Q: The target is a TraR/DksA family transcriptional regulator: MNSDRLETIRATLLLRQQELQEQARAGAEDEKPVELDQQRVGRLSRMDAMQAQAMSSEIGRRREVELARIGSALGRIDSGDYGYCVRCEEEIGEKRLEIDPAAPLCVDCAQRSENRGR

The starting binder, our first reference, is an antibody Fv: VH: EVQLVESGGGLVKPGGSLRLSCAASGFTIGSSSMHWVRQTPEKRLEWVATIMMFGGSTYFPDSVKGRFTISRDNAKNSLYLQMNSLRAEDTAVYYCARTVRYKNSGIVIPMDVWGQGTTVTVSS VL: DIVMTQTPLSLSVTPGQPASISCKSSQRLLNSNGNNRLNWYLQKPGQSPQLLIYYASNRFSGVPDRFSGSGSGTDFTLKISRVEAEDVGVYYCMQDLDGLRTFGGGTKVEIK

Computed backbone of the complex, before any changes:
């Protein structure tokens, strides 16, 4: 993979990283514990608030996973190992990297990992 | 010259544990994928563990998953296999081996260097 | 797991004659990059295994040109054009398609 291509991918990953970091700051305010006034709200309203907090916490977990993937991919660019499967070490298909530039696995390894419950 | 030297084999009772070591020289162990492969008394070869260079992901076949752990110490240039809950069928000569990827061509050369092996016997 | 089946289990060869070893896999070993992830190893008496062929047909560095690999998909062959005394040992095929490696049962080659 040539250096112009790698710098385009790096820029894409850095932009996505920045977007997720900004979302994390905004989401941290939404993830604060819900303060419930039991005298004014019924049990159903309290359940709705707790469900909204659970969804916000799940969004935060998914964001942290994606940030870790992006950080790892940026590290592989720096070490010169970007574009190779971290399991079998063969090249990852170009179309796969176009769709998901942070992908760590080739199609074959991703498929086998899925089938074995990984 | 690239060399791998295994140690730590021995006789152990079923249910016991052993830790195998593999000392690498002539290359940096953290720059290669590393494996443990065992050879049974019937001369069958069985892959039992891999640790990858990228992020240190580990892989095992079902026969040893949950009982064996693979690790490396880059400062000591050494690879380890921790074997727990050992069974008679784990009796084998244990080899460490490396896989190298060439950056220019992207070619993967699987298990191009092997050690000389260390013998593990699991018997009452 | 991908099962690797080698035939024959053993063969006895007159020096200077060819030998042929078959390896069949339970699944196709051709990956998305067009590489057949099938490798051949020789274990000489008293030694550890050594790599002969990778990607089905590529000779590893230092391997004599009398060794050749062929095949694709599920059927693979190792040929020795003229067997020599130092070729005695057990030959193994191995697949590493997705990092979950399995070996064939081995083929013992002897000189008669």
């Amino acid at each position: 993979m040539n250096s112009d291509r790698l710098e385009t991918i790096r820029a894409t990953l850095l932009l996505r990283q920045q977007e997720l970091q900004e979302q994390a700051r905004a989401g941290a305010e939404d993830e604060k514990p819900v303060e419930l006034d039991q005298q004014r709200v019924g049990r159903l309203s309290r359940m709705d608030a707790m469900q909204a907090q659970a969804m916000s916490s799940e969004i935060g977990r998914r964001r942290e996973v994606e940030l870790a993937r992006i950080g790892s991919a940026l590290g592989r660019i720096d070490s010169g190992d970007y574009g190779y499967c971290v399991r079998c070490e063969e090249e990852i298909g170009e179309k796969r990297l176009e769709i998901d530039p942070a992908a760590p696995l080739c199609v074959d390894c991703a498929q086998r990992s899925e089938n074995r419950g990984r | 010259e690239v060399q791998l030297v295994e140690s730590g084999g021995g006789l152990v009772k079923p249910g016991g544990s052993l830790r195998l070591s593999c000392a690498a020289s002539g290359f940096t162990i953290g720059s290669s994928s590393m494996h443990w492969v065992r050879q049974t008394p019937e001369k069958r070869l069985e892959w039992v563990a891999t640790i990858m260079m990228f992020g240190g992901s580990t892989y095992f076949p079902d026969s040893v998953k949950g009982r064996f752990t693979i690790s490396r110490d880059n400062a000591k240039n050494s690879l380890y296999l921790q074997m727990n809950s050992l069974r008679a069928e784990d009796t084998a000569v244990y080899y460490c081996a490396r896989t190298v990827r060439y950056k220019n061509s992207g070619i993967v050369i699987p298990m191009d260097v092997w050690g000389q092996g260390t013998t593990v016997t699991v018997s009452s | 797991d991908i099962v690797m089946t080698q035939t024959p289990l053993s063969l006895s060869v007159t020096p200077g004659q060819p030998a042929s070893i078959s390896c069949k896999s339970s699944q196709r070993l051709l990956n998305s990059n067009g590489n057949n992830r099938l490798n051949w190893y020789l274990q000489k008496p008293g030694q550890s295994p050594q790599l002969l062929i990778y990607y089905a047909s590529n000779r590893f560095s230092g391997v004599p040109d009398r060794f050749s690999g062929s095949g694709s998909g599920t059927d693979f062959t190792l040929k020795i054009s003229r067997v020599e005394a130092e070729d005695v040992g057990v030959y193994y095929c191995m697949q590493d398609l997705d990092g979950l490696r399995t070996f064939g049962g081995g083929t013992k080659v002897e000189i008669k």

Where do they meet?

A: Mainly at a target loop carrying acidic D81, E89 and E90 alongside V86 and R87, and at a helical stretch carrying D108, R112 and R116. Binder residues are marked heavy or light and numbered sequentially along each chain; unmarked residues are the target's. All structures and binding effects here are computed, not measured.

Q: Up, down, or flat: binding after heavy M52Y?

A: Flat, by prediction, so the reference stays. In CDR-H2, methionine lies against V86, R87 and E89, while tyrosine keeps V86 and E89. Either large side chain seems able to cover this patch.

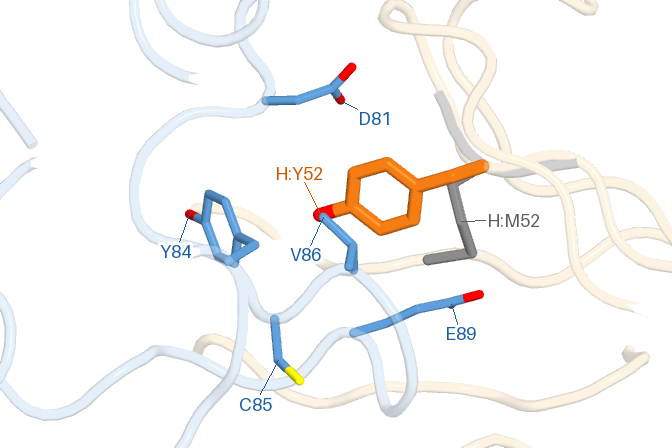
Heavy M52Y near target V86 and E89, with the old binder laid onto the new pose, the old side chain gray, the new one orange and target residues blue. Only one of the repeated predictions is pictured each time, with dashes for its possible hydrogen bonds; the text follows the consensus of the predictions, so the two can differ.

Q: How does heavy M53P affect binding: up, down, or flat?

A: Predicted binding goes up, and this design becomes the reference. The CDR-H2 methionine only grazes D81 and E89, and proline makes no lasting contact, but heavy Y59 gains a hydrogen bond to the V86 backbone. Proline restricts backbone motion, so it may help indirectly by shaping the loop.

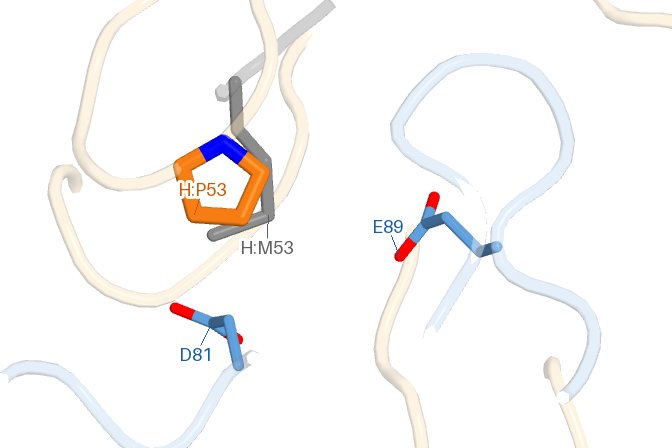
Heavy M53P with target D81 and E89.

Q: How does light S32K alter recognition of the target?

A: Recognition worsens in the model. This CDR-L1 serine hydrogen-bonds to D108 through both backbone and side chain. Lysine keeps the backbone bond and rests against D108 without forming a salt bridge, so it may pay for confining a long, charged side chain and get little back.

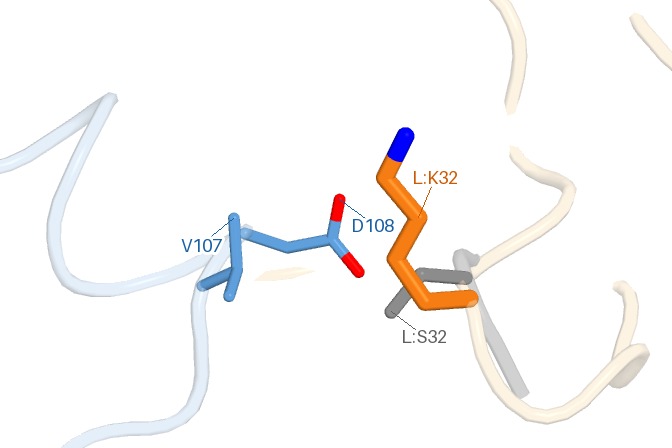
Light S32K with target V107 and D108.

Q: Is light G99E tolerated without loss of affinity?

A: Yes, and predicted affinity even improves, so the replacement joins the reference. Glycine in CDR-L3 hardly reaches R87 and C88. Glutamate lies along R87 and forms salt bridges with R87 and R116. Neighbouring light D98 also gains a bridge to R116, though its backbone bond to R87 goes. An acid probably suits this spot because target arginines flank it.

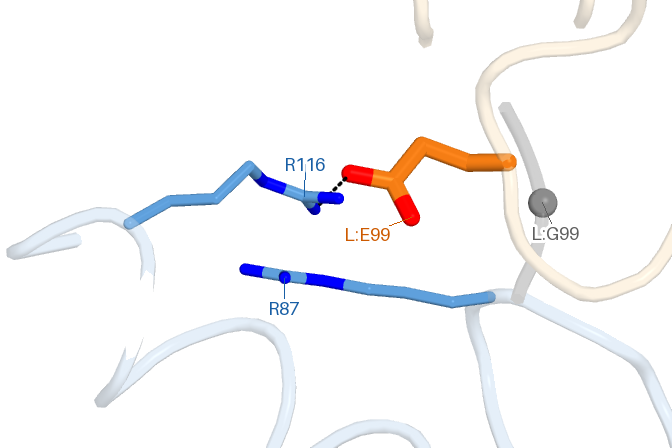
Light G99E with target R87 and R116.

Q: After light S32L, is binding up, down, or flat?

A: Flat, as modelled, so serine stays. Leucine gives up the side-chain hydrogen bond to D108, keeps the backbone one, and settles against V107 and D108. Since lysine loses the same bond, that loss alone cannot explain both outcomes. Leucine's nonpolar contact with V107 may compensate.

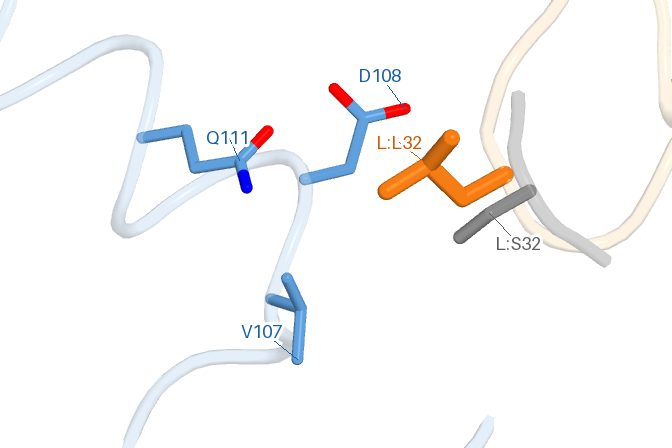
Light S32L with target V107, D108 and Q111.

Q: Which way does heavy K103S move binding, if at all?

A: Predicted binding is about level, and the reference stands. The CDR-H3 lysine hydrogen-bonds to the G80 backbone, while its own backbone bonds to Y84. Serine keeps only the Y84 bond, suggesting that the lysine side chain adds little.

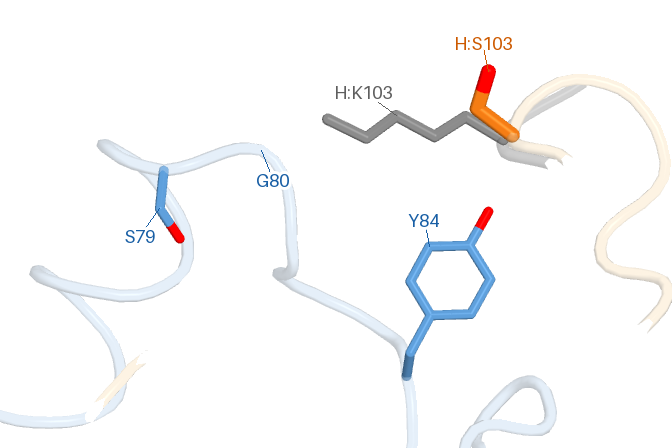
Heavy K103S with target S79, G80 and Y84.

Q: What does heavy V108S do to recognition?

A: Computed recognition is essentially unchanged, and valine stays. Both side chains touch E89 from CDR-H3. With serine, heavy R101 trades its packing against E89 for a salt bridge. The position appears to accept a small side chain, polar or not.

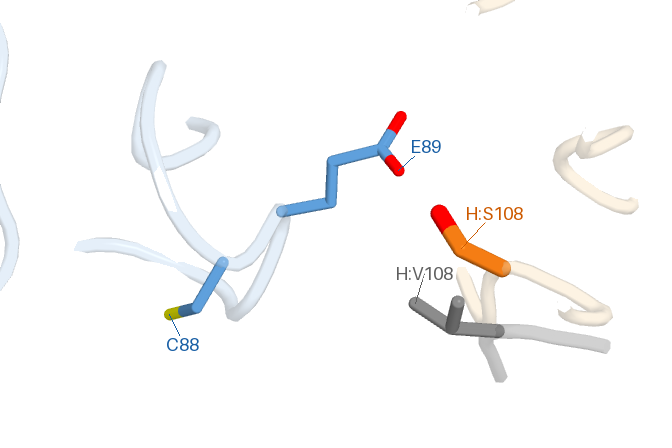
Heavy V108S with target C88 and E89.

Q: Can the binder take light N33D without losing affinity?

A: No, predicted affinity falls sharply. The CDR-L1 asparagine hydrogen-bonds to E90 and the E91 backbone. The variant cannot be placed reliably on the target, so its contacts are unknown. A likely cause is that aspartate lacks the amide's hydrogen-bond donor and brings negative charge to an acidic patch.

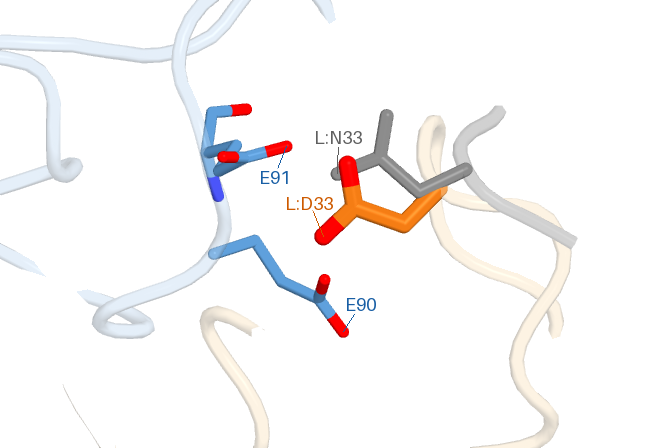
Light N33D with target E90 and E91, the variant laid onto the earlier design's pose.

Q: Up, down, or flat for heavy S57F?

A: Up, by prediction, making this the new reference. Serine in CDR-H2 only brushes V86, whereas phenylalanine packs against it. Covering that nonpolar side chain plausibly outweighs the loss of heavy K103's bond to the G80 backbone.

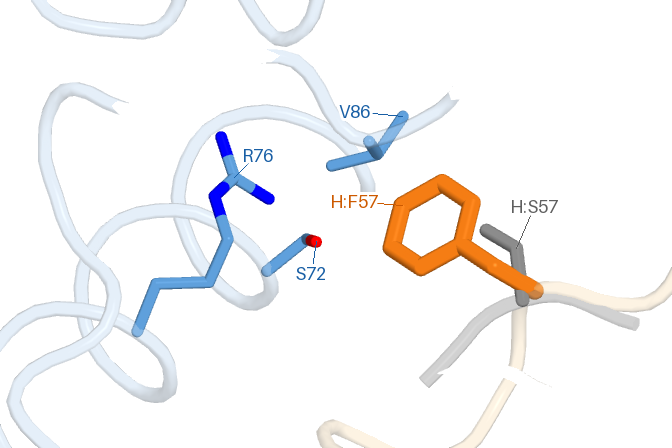
Heavy S57F with target S72, R76 and V86.

Q: How does binding respond to light N35F?

A: It goes down in the model. The CDR-L1 asparagine both touches E90 and hydrogen-bonds to it, while phenylalanine only touches it. Although light Y55 gains a bond to E90, the carboxylate seems to prefer a polar partner here to a nonpolar ring.

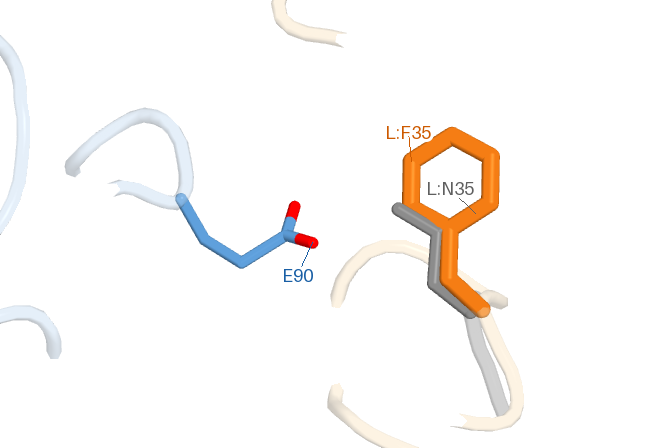
Light N35F with target E90.

Q: How does heavy Y59R change recognition?

A: Predicted recognition becomes far worse. The CDR-H2 tyrosine lies against V86 and R87 and hydrogen-bonds to the V86 backbone. Arginine still touches R87 but loses the hold on V86 and sets one positive charge beside another. Repulsion and lost contact probably both contribute.

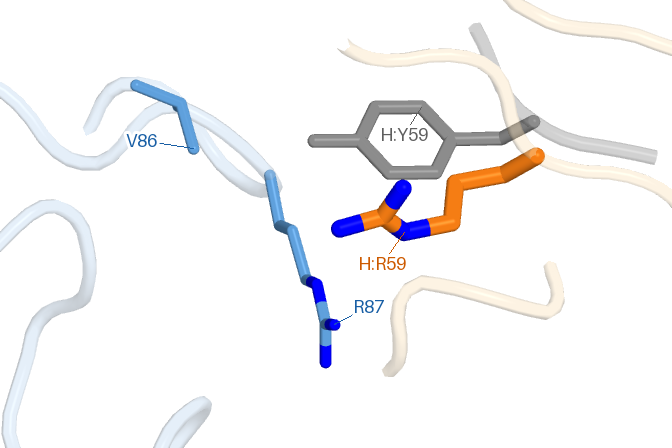
Heavy Y59R with target V86 and R87.

Q: Is affinity preserved with heavy S33Y?

A: No, affinity is expected to drop. Serine in CDR-H1 hydrogen-bonds to E89, whereas tyrosine merely presses against it. Light R37 and light R101 gain salt bridges to E89, but heavy M52 no longer rests on V86, nor heavy R101 on E89. The ring may be too bulky for a place that fits a small hydroxyl.

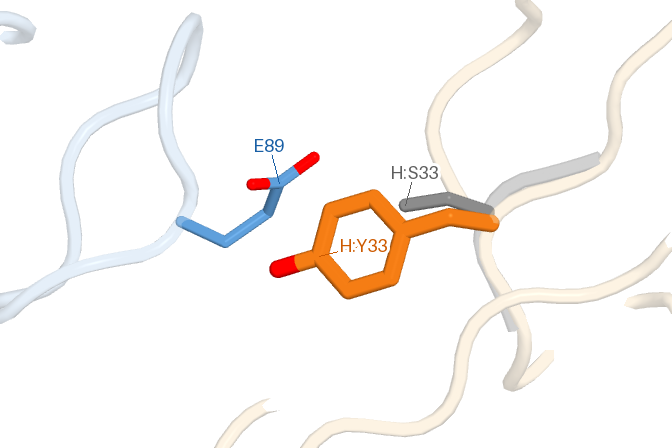
Heavy S33Y with target E89.

Q: Up, down, or flat: binding after light L97Y?

A: Down, as computed. Leucine in CDR-L3 leans on R112. Tyrosine keeps that contact, adds a backbone hydrogen bond to R112, and both touches and hydrogen-bonds to D108. These added contacts do not explain the decline.

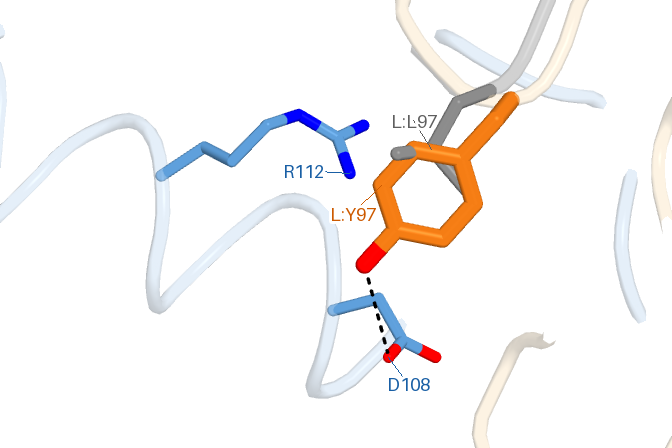
Light L97Y with target D108 and R112.

Q: Does light L100I send binding up, down, or neither?

A: Neither, by prediction, so leucine stays. It rests against R116 from CDR-L3, while isoleucine has no persistent target contact. That packing apparently contributes little.

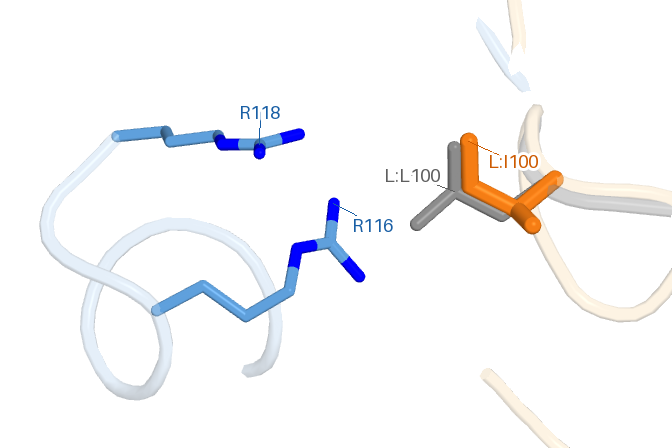
Light L100I with target R116 and R118.

Q: Which design comes out best overall?

A: The one combining heavy M53P/S57F with light G99E. It is predicted to bind far better than the start, and its interface is modelled with confidence. Its sequence is: VH: EVQLVESGGGLVKPGGSLRLSCAASGFTIGSSSMHWVRQTPEKRLEWVATIMPFGGFTYFPDSVKGRFTISRDNAKNSLYLQMNSLRAEDTAVYYCARTVRYKNSGIVIPMDVWGQGTTVTVSS VL: DIVMTQTPLSLSVTPGQPASISCKSSQRLLNSNGNNRLNWYLQKPGQSPQLLIYYASNRFSGVPDRFSGSGSGTDFTLKISRVEAEDVGVYYCMQDLDELRTFGGGTKVEIK

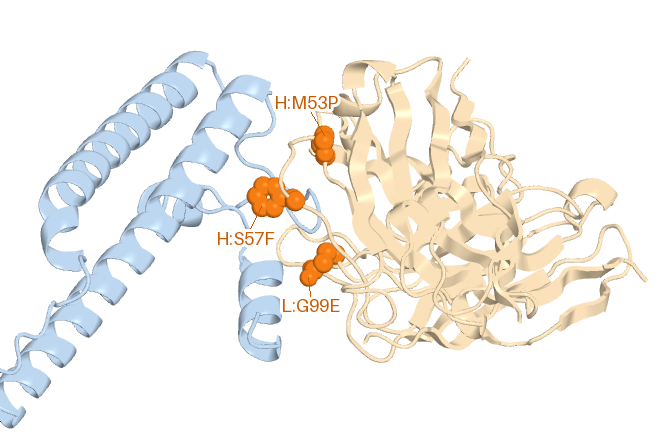
The whole final complex, with the target pale blue, the binder pale orange and the side chains that differ from the start as orange spheres.

Q: What does this target want from a binder?

A: The predictions favor chemistry matched to each patch. Around acidic E89 and E90, they favor compact hydrogen-bond donors at heavy S33, light N33 and light N35, with light R37 supplying a salt bridge. Facing R87, R112 and R116, they favor acids, as at light D98 and light E99. Over V86 they favor the aromatic rings of heavy F57 and heavy Y59, with heavy P53 perhaps shaping their loop.

They disfavor like charges beside E90 or R87, large rings in place of the compact donors, lysine at light 32 and tyrosine at light 97. Heavy 52, heavy 103, heavy 108 and light 100 look more forgiving, though each is judged on a single replacement.